# Varying a minibinder against LigA

The starting design is a 66-residue minibinder of three helices, modelled against LigA from Nocardioidaceae. Helix 1 supplies most of the interface, helix 2 meets a target loop, and helix 3 rests against the target's helices and an adjoining loop.

Target sequence: MMPETWHAEIAQPSERWIWVPSSGDLDAAGAERWVEDVLASLRDTWDGEWTDEVDPEARALLAHHLADDLHPGTLASMLHWPLPAPVVSRVRVVLGGGEPTSAEEWRQEGFDVDEYAGAALGPGLRCLASKTGELDGETVEFLTGIFVFSTQEISVMVVVEAGAPEIFGLTIADMPLFLAELEVVRPDGTPFSAEPVPGMPSDPFDVWEDSSFV

Starting binder: VTFKDVVKLSDAYFILIWHFRRGNTDVSYVLDEIVDNGYLDPSDVTDEFKEKVKNYRDAYVYFANR

Predicted complex (target, then binder):
Amino acid sequence: MMPETWHAEIAQPSERWIWVPSSGDLDAAGAERWVEDVLASLRDTWDGEWTDEVDPEARALLAHHLADDLHPGTLASMLHWPLPAPVVSRVRVVLGGGEPTSAEEWRQEGFDVDEYAGAALGPGLRCLASKTGELDGETVEFLTGIFVFSTQEISVMVVVEAGAPEIFGLTIADMPLFLAELEVVRPDGTPFSAEPVPGMPSDPFDVWEDSSFV
Amino acid sequence: VTFKDVVKLSDAYFILIWHFRRGNTDVSYVLDEIVDNGYLDPSDVTDEFKEKVKNYRDAYVYFANR
């Protein structure tokens, strides 16, 4: 019986993007080795700017994201590390089944929705939201984003997980390069290709004026 | 997996990290806050989900202290 697996493929766009291995691929010693190897790579990437004070917090963030498997449909998990500081955005590639969610349904959930072009996955939607929470008596603002690429039967969602506005903005600015290189492969070995977004013009330049969060 | 599930989990992750970085490691307290703010439904907070959050907290605490 041939395993039925979807998978994501991406060339690492820069040293600021870190693949997070699946939680089941590493034992405890392997997990520690991965964390220390990535930390060593970050010190090299940010030579002259990476401080000793950053190390323990960066180690904790790496271990935190390695241990996290709260989303069962995840094909790939990446960290975007744009600064020599213990702040990251997590980017997940997630499969969703069933009827695709329309732009109007996303807007009804409070998202700012734009048509998106230029992804290797095909045409899609960029859905962005700003939220506030009352956390431990403090008002905290955070942003989240989802790029959605759909067929009639399945969606590939590229989730920029919730984060503080400044780090989220840096990651959103880099997403076009990430999405241009991201491929998703079906269990039969063929590439996923999104169906056209309804109402999308033949010249997407007329619709895609800006990145509101860049 | 639905888009609402994706959004709920993304928001929950942020709030978990926000608390753990501040030393707030009482999982029941943090999950109650997440539910009270409307980021998860009470039905989403199953025993299995709580166990995953405890493992998530334990990993964070272990590496933060190393």

Every structure and effect described here is a computational prediction, and none has been confirmed by experiment. Mutations are always in the binder, and each variant is built on and compared with the current lead, the best design so far.

## L9R

In helix 1, L9 rests against target H71. For L9R, predicted binding is steady. Arginine keeps that contact and adds hydrogen bonds to target L70 and H71, but these bring no clear benefit, so leucine stays.

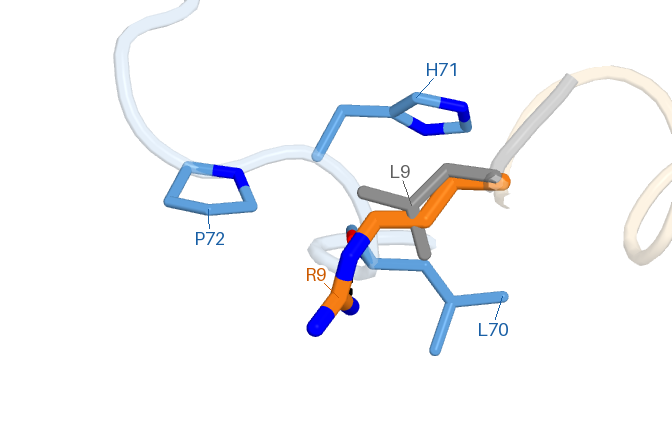
L9R beside target L70, H71 and P72, with the old side chain gray, the new one orange and target residues blue. Dashes in these pictures mark polar contacts in a single prediction; the discussion ignores those that don't recur across predictions.

## W18K

W18 in helix 1 lies against target L135, D136, E138 and V140. The binder with W18K is predicted to underperform the current lead by a wide margin. It cannot be placed reliably on the target. Despite the nearby acidic residues, lysine probably makes a poor substitute for a broad nonpolar ring.

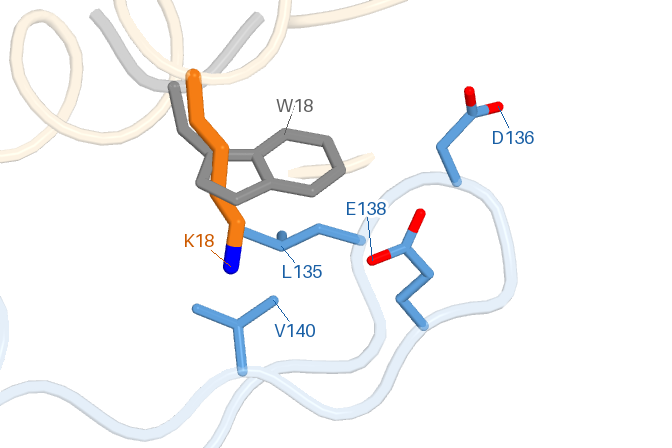
W18K laid onto the earlier design's pose, near target L135, D136, E138 and V140.

## Y60F

Y60 in helix 3 contacts target A60 and H64. Predicted binding with Y60F worsens, and the binding geometry becomes uncertain. Only a hydroxyl is removed, and the starting contacts do not explain why it matters.

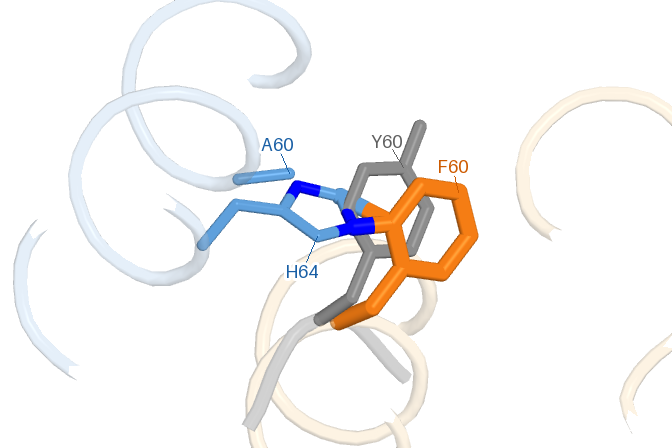
Y60F with target A60 and H64.

## E33H

From helix 2, E33 touches target L135 and hydrogen-bonds to the backbone of D136. E33H is of interest because it impairs predicted binding. No dependable pose emerges, but histidine may be unable to reproduce glutamate's bond to this loop.

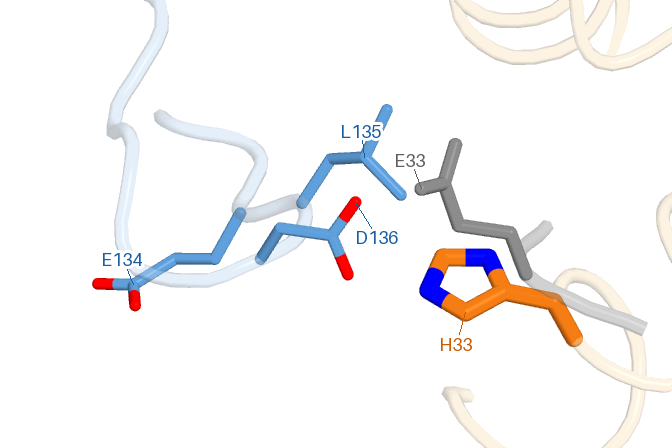
E33H with target E134, L135 and D136.

## Y29F/Y60F

This variant removes two hydroxyls: that of Y29 in helix 2, which bonds to target D136, and that of Y60, beside target A60 and H64. For predicted binding, the pair is harmful, and the binder's placement is unclear. Since Y60F is harmful alone, no cost can be assigned to Y29F.

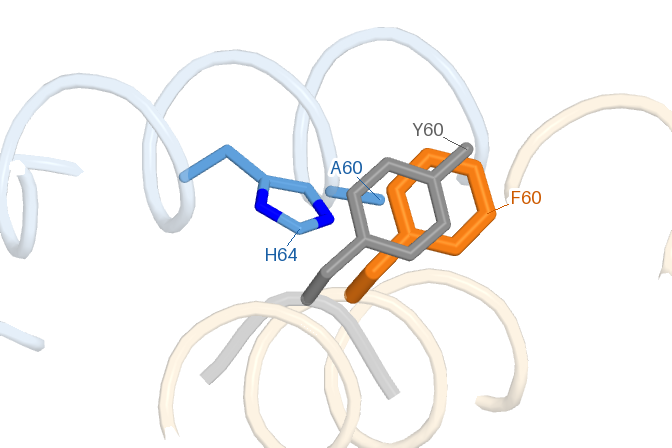
Y60F in the double variant, with target A60 and H64.

## Y60A

Alanine at binder position 60 removes the whole ring that meets target A60 and H64. For Y60A, predicted binding is far lower, again without a trustworthy pose. The loss exceeds that with phenylalanine, suggesting that the ring contributes as well as the hydroxyl. The starting design remains the current lead.

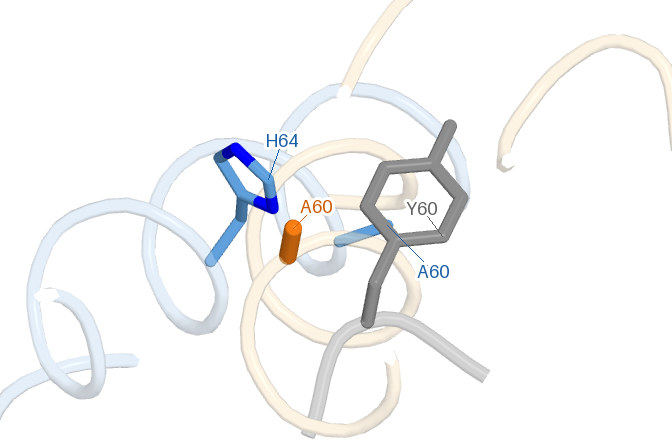
Y60A laid onto the earlier design's pose, near target A60 and H64.

## F3W/S28D

F3 in helix 1 sits against target T101, W106 and E109, while S28 in helix 2 makes no lasting target contact. The binder with F3W/S28D is predicted to outbind the current lead by a wide margin, and both mutations are carried forward.

W3 contacts target E99, W106, E109, F111 and I146, and its backbone hydrogen-bonds to E99. Binder D28 still has no consistent partner. The larger ring plausibly fills this partly aromatic patch better, but neither mutation is tested alone, so the gain belongs to the pair.

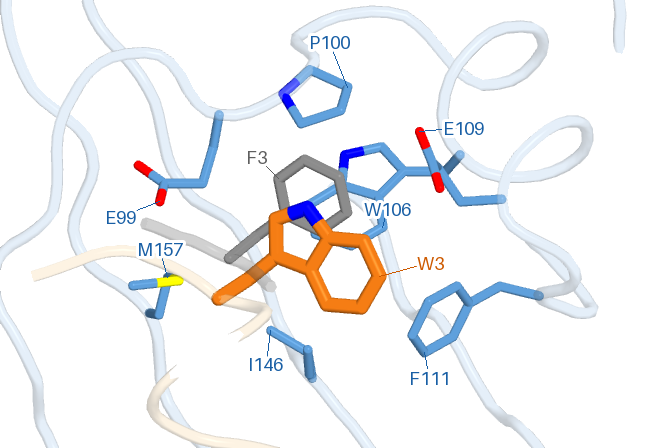
F3W with target E99, W106, E109, F111 and I146.

## Y56I

Y56 in helix 3 lies against target H64, A67, D68 and L70 and hydrogen-bonds to D69. Predicted binding with Y56I improves, making this variant the current lead.

Isoleucine keeps the same packing partners and gives up the hydrogen bonds. A polar group must shed water to bond at an interface, so a compact nonpolar side chain may be the better bargain here. Elsewhere, binder W3 trades target E99 and I146 for T101.

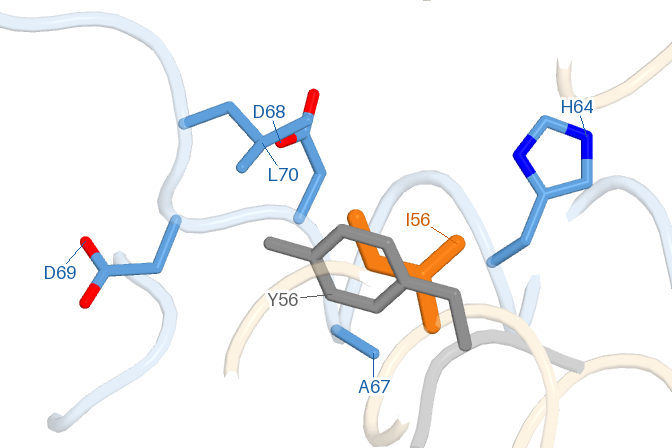
Y56I with target H64, A67, D68, D69 and L70.

## F14I

F14, midway along helix 1, covers target V140, F142, A162 and G163. F14I merits attention because it weakens modelled binding. Isoleucine reaches only target F142 and E161, and binder S10 loses its bond to target A162. The flat ring, which is retained, probably spans this surface better than a branched chain.

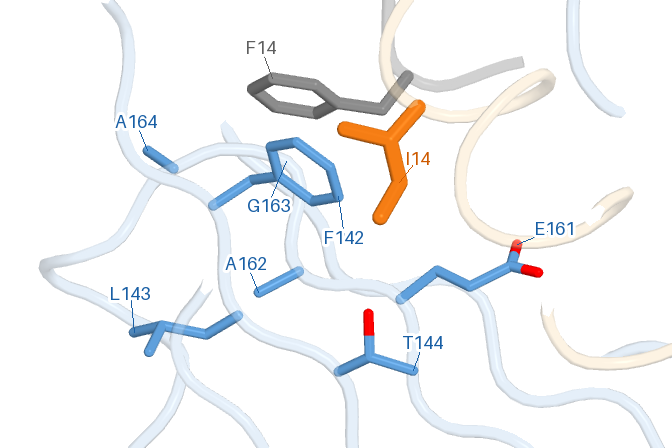
F14I with target F142, E161, A162 and G163.

## V1M

At the binder's amino terminus, V1 touches target P72. For predicted binding, V1M is inconsequential. Methionine meets the same proline and finds no further partner with its extra length, so valine stays.

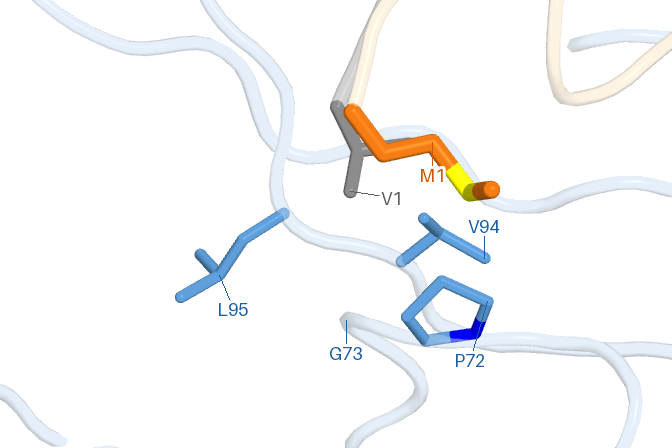
V1M with target P72, G73, V94 and L95.

## W18F

This mutation puts a smaller ring where W18 meets target L135, D136, E138 and V140. For W18F, computed binding is about level. Phenylalanine keeps the contacts with target L135 and V140. Taken with the lysine result, this suggests that covering those nonpolar residues is the position's main job. The current lead keeps tryptophan.

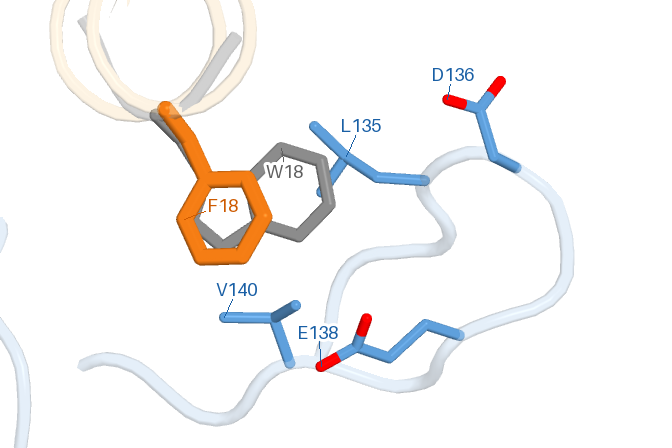
W18F with target L135, D136, E138 and V140.

## R66Q

The binder's last residue, R66, forms a salt bridge with target E32. The binder with R66Q is predicted to match the current lead and is not adopted. Glutamine only grazes target R59, while binder K52 gains a salt bridge to target D69. The terminal bridge may be dispensable, or the new one may offset its loss.

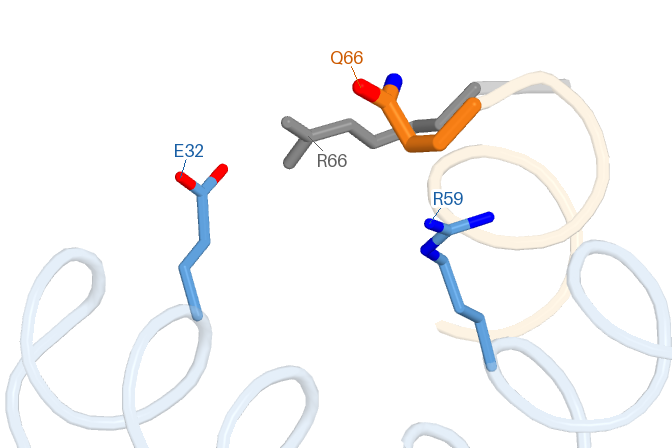
R66Q with target E32 and R59.

## Y62K

Y62 in helix 3 makes glancing contact with target E32. Predicted binding with Y62K holds. Lysine forms a salt bridge with that glutamate, but competition from water may leave little net gain. Tyrosine stays.

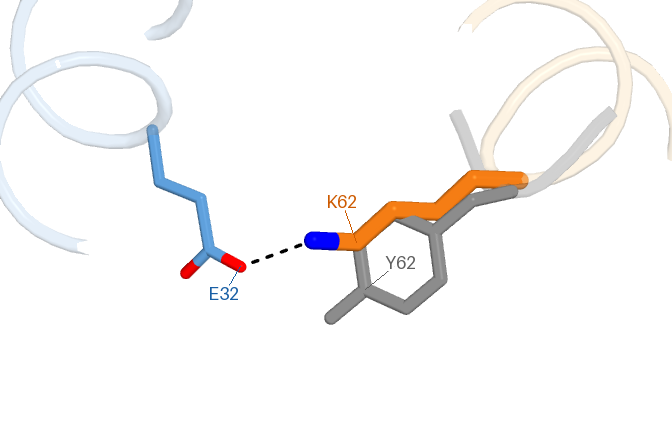
Y62K with target E32.

## I15V

I15 in helix 1 leans on target L135. I15V is informative in that it scarcely moves predicted binding. Valine reaches the same leucine, so the extra carbon appears unimportant. The current lead is unchanged.

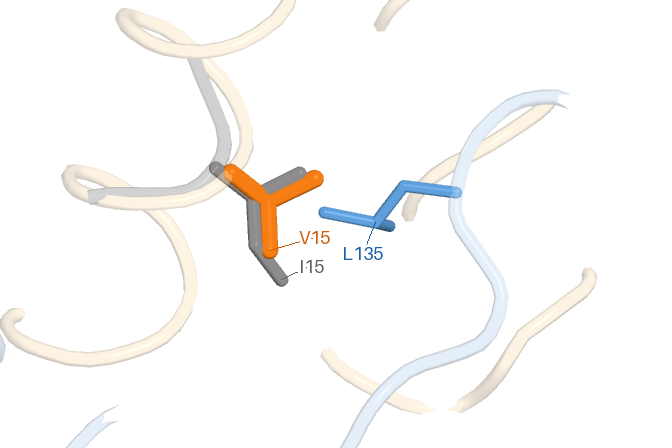
I15V with target L135.

## I56H

I56 in helix 3 nestles among target H64, A67, D68 and L70. For modelled binding, I56H is harmful, and isoleucine is kept. Histidine retains these neighbours and adds hydrogen bonds to target A67 and D69. Like tyrosine, it makes more polar contacts yet trails isoleucine, supporting the inference that this site prefers aliphatic packing.

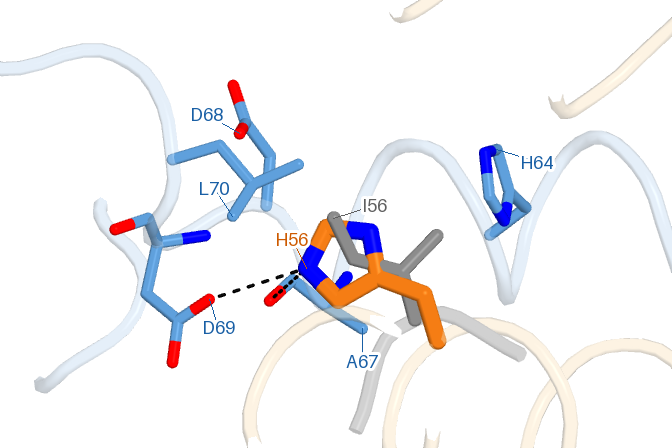
I56H with target H64, A67, D68, D69 and L70.

## S10D

S10 in helix 1 hydrogen-bonds to the backbone of target A162. For S10D, expected binding is steady. Aspartate keeps that bond and adds one to target T144, but brings its negative charge close to target E161. These effects may cancel, and serine stays.

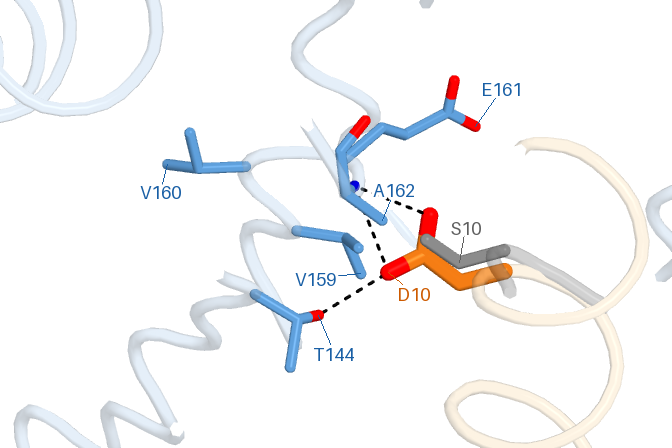
S10D with target T144, E161 and A162.

## Y13S

In the current lead, Y13 of helix 1 contacts target H64, H65, D68, H71 and R90, hydrogen-bonding to the first two. The binder with Y13S is predicted to outbind the current lead and takes its place.

Serine replaces this network with a hydrogen bond to target H71. Nearby, binder S10 takes over from D11 in bonding to target T144, while binder Y60 loses a bond to target E57. Tyrosine may crowd this polar site, although the contacts alone do not explain the gain.

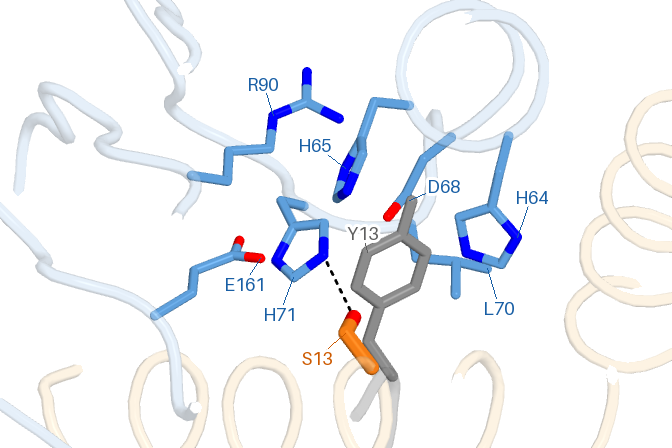
Y13S with target H64, H65, D68, H71 and R90.

## V6I

V6 in helix 1 sits on the target's strand residues M157 and V159. Predicted binding with V6I holds. Isoleucine also reaches target V94, but valine seems to cover the patch adequately and is retained.

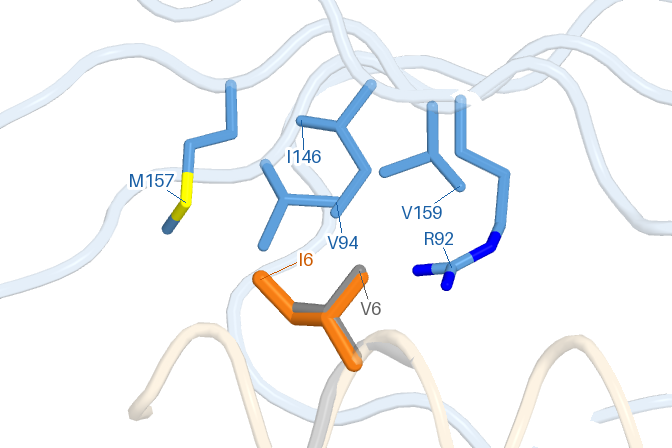
V6I with target V94, M157 and V159.

## The design with F3W/Y13S/S28D/Y56I

The best design overall carries F3W/Y13S/S28D/Y56I. Its interface is modelled with confidence, and it is predicted to bind far better than the start.

Final binder: VTWKDVVKLSDASFILIWHFRRGNTDVDYVLDEIVDNGYLDPSDVTDEFKEKVKNIRDAYVYFANR

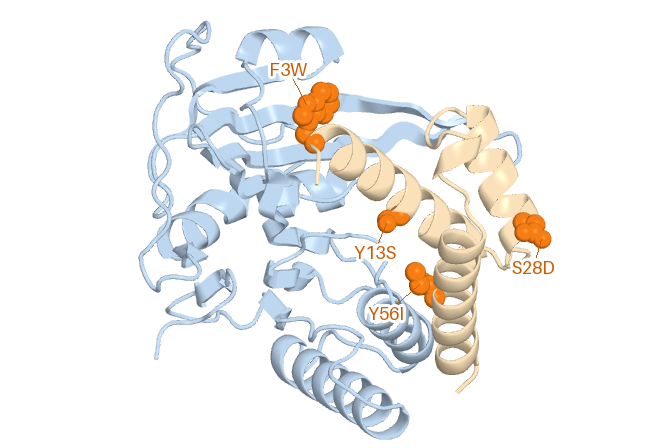
The final complex, with the target pale blue, the binder pale orange and side chains that differ from the start as orange spheres.

## What LigA wants from a binder

Along binder helix 1, the predictions favor aromatic rings at positions 3, 14 and 18. Tryptophan at 3, tested only alongside S28D, meets the patch around target W106. Phenylalanine at 14 covers target V140 and F142, and either ring at 18 covers target L135 and V140. At binder position 13, a small polar serine is preferred to tyrosine.

On the other helices, they favor glutamate at 33 against the backbone of target D136, isoleucine at 56 beside target A67 and L70, and tyrosine at 60 against target A60 and H64. Binder positions 1, 6, 9, 10, 15, 62 and 66 tolerate the substitutions tried.

The changes to avoid, by these predictions, are lysine at 18, isoleucine at 14, histidine at 33, a polar ring at 56, and loss of the hydroxyl or ring at 60. Well-fitted side chains appear to matter more here than added hydrogen bonds or salt bridges.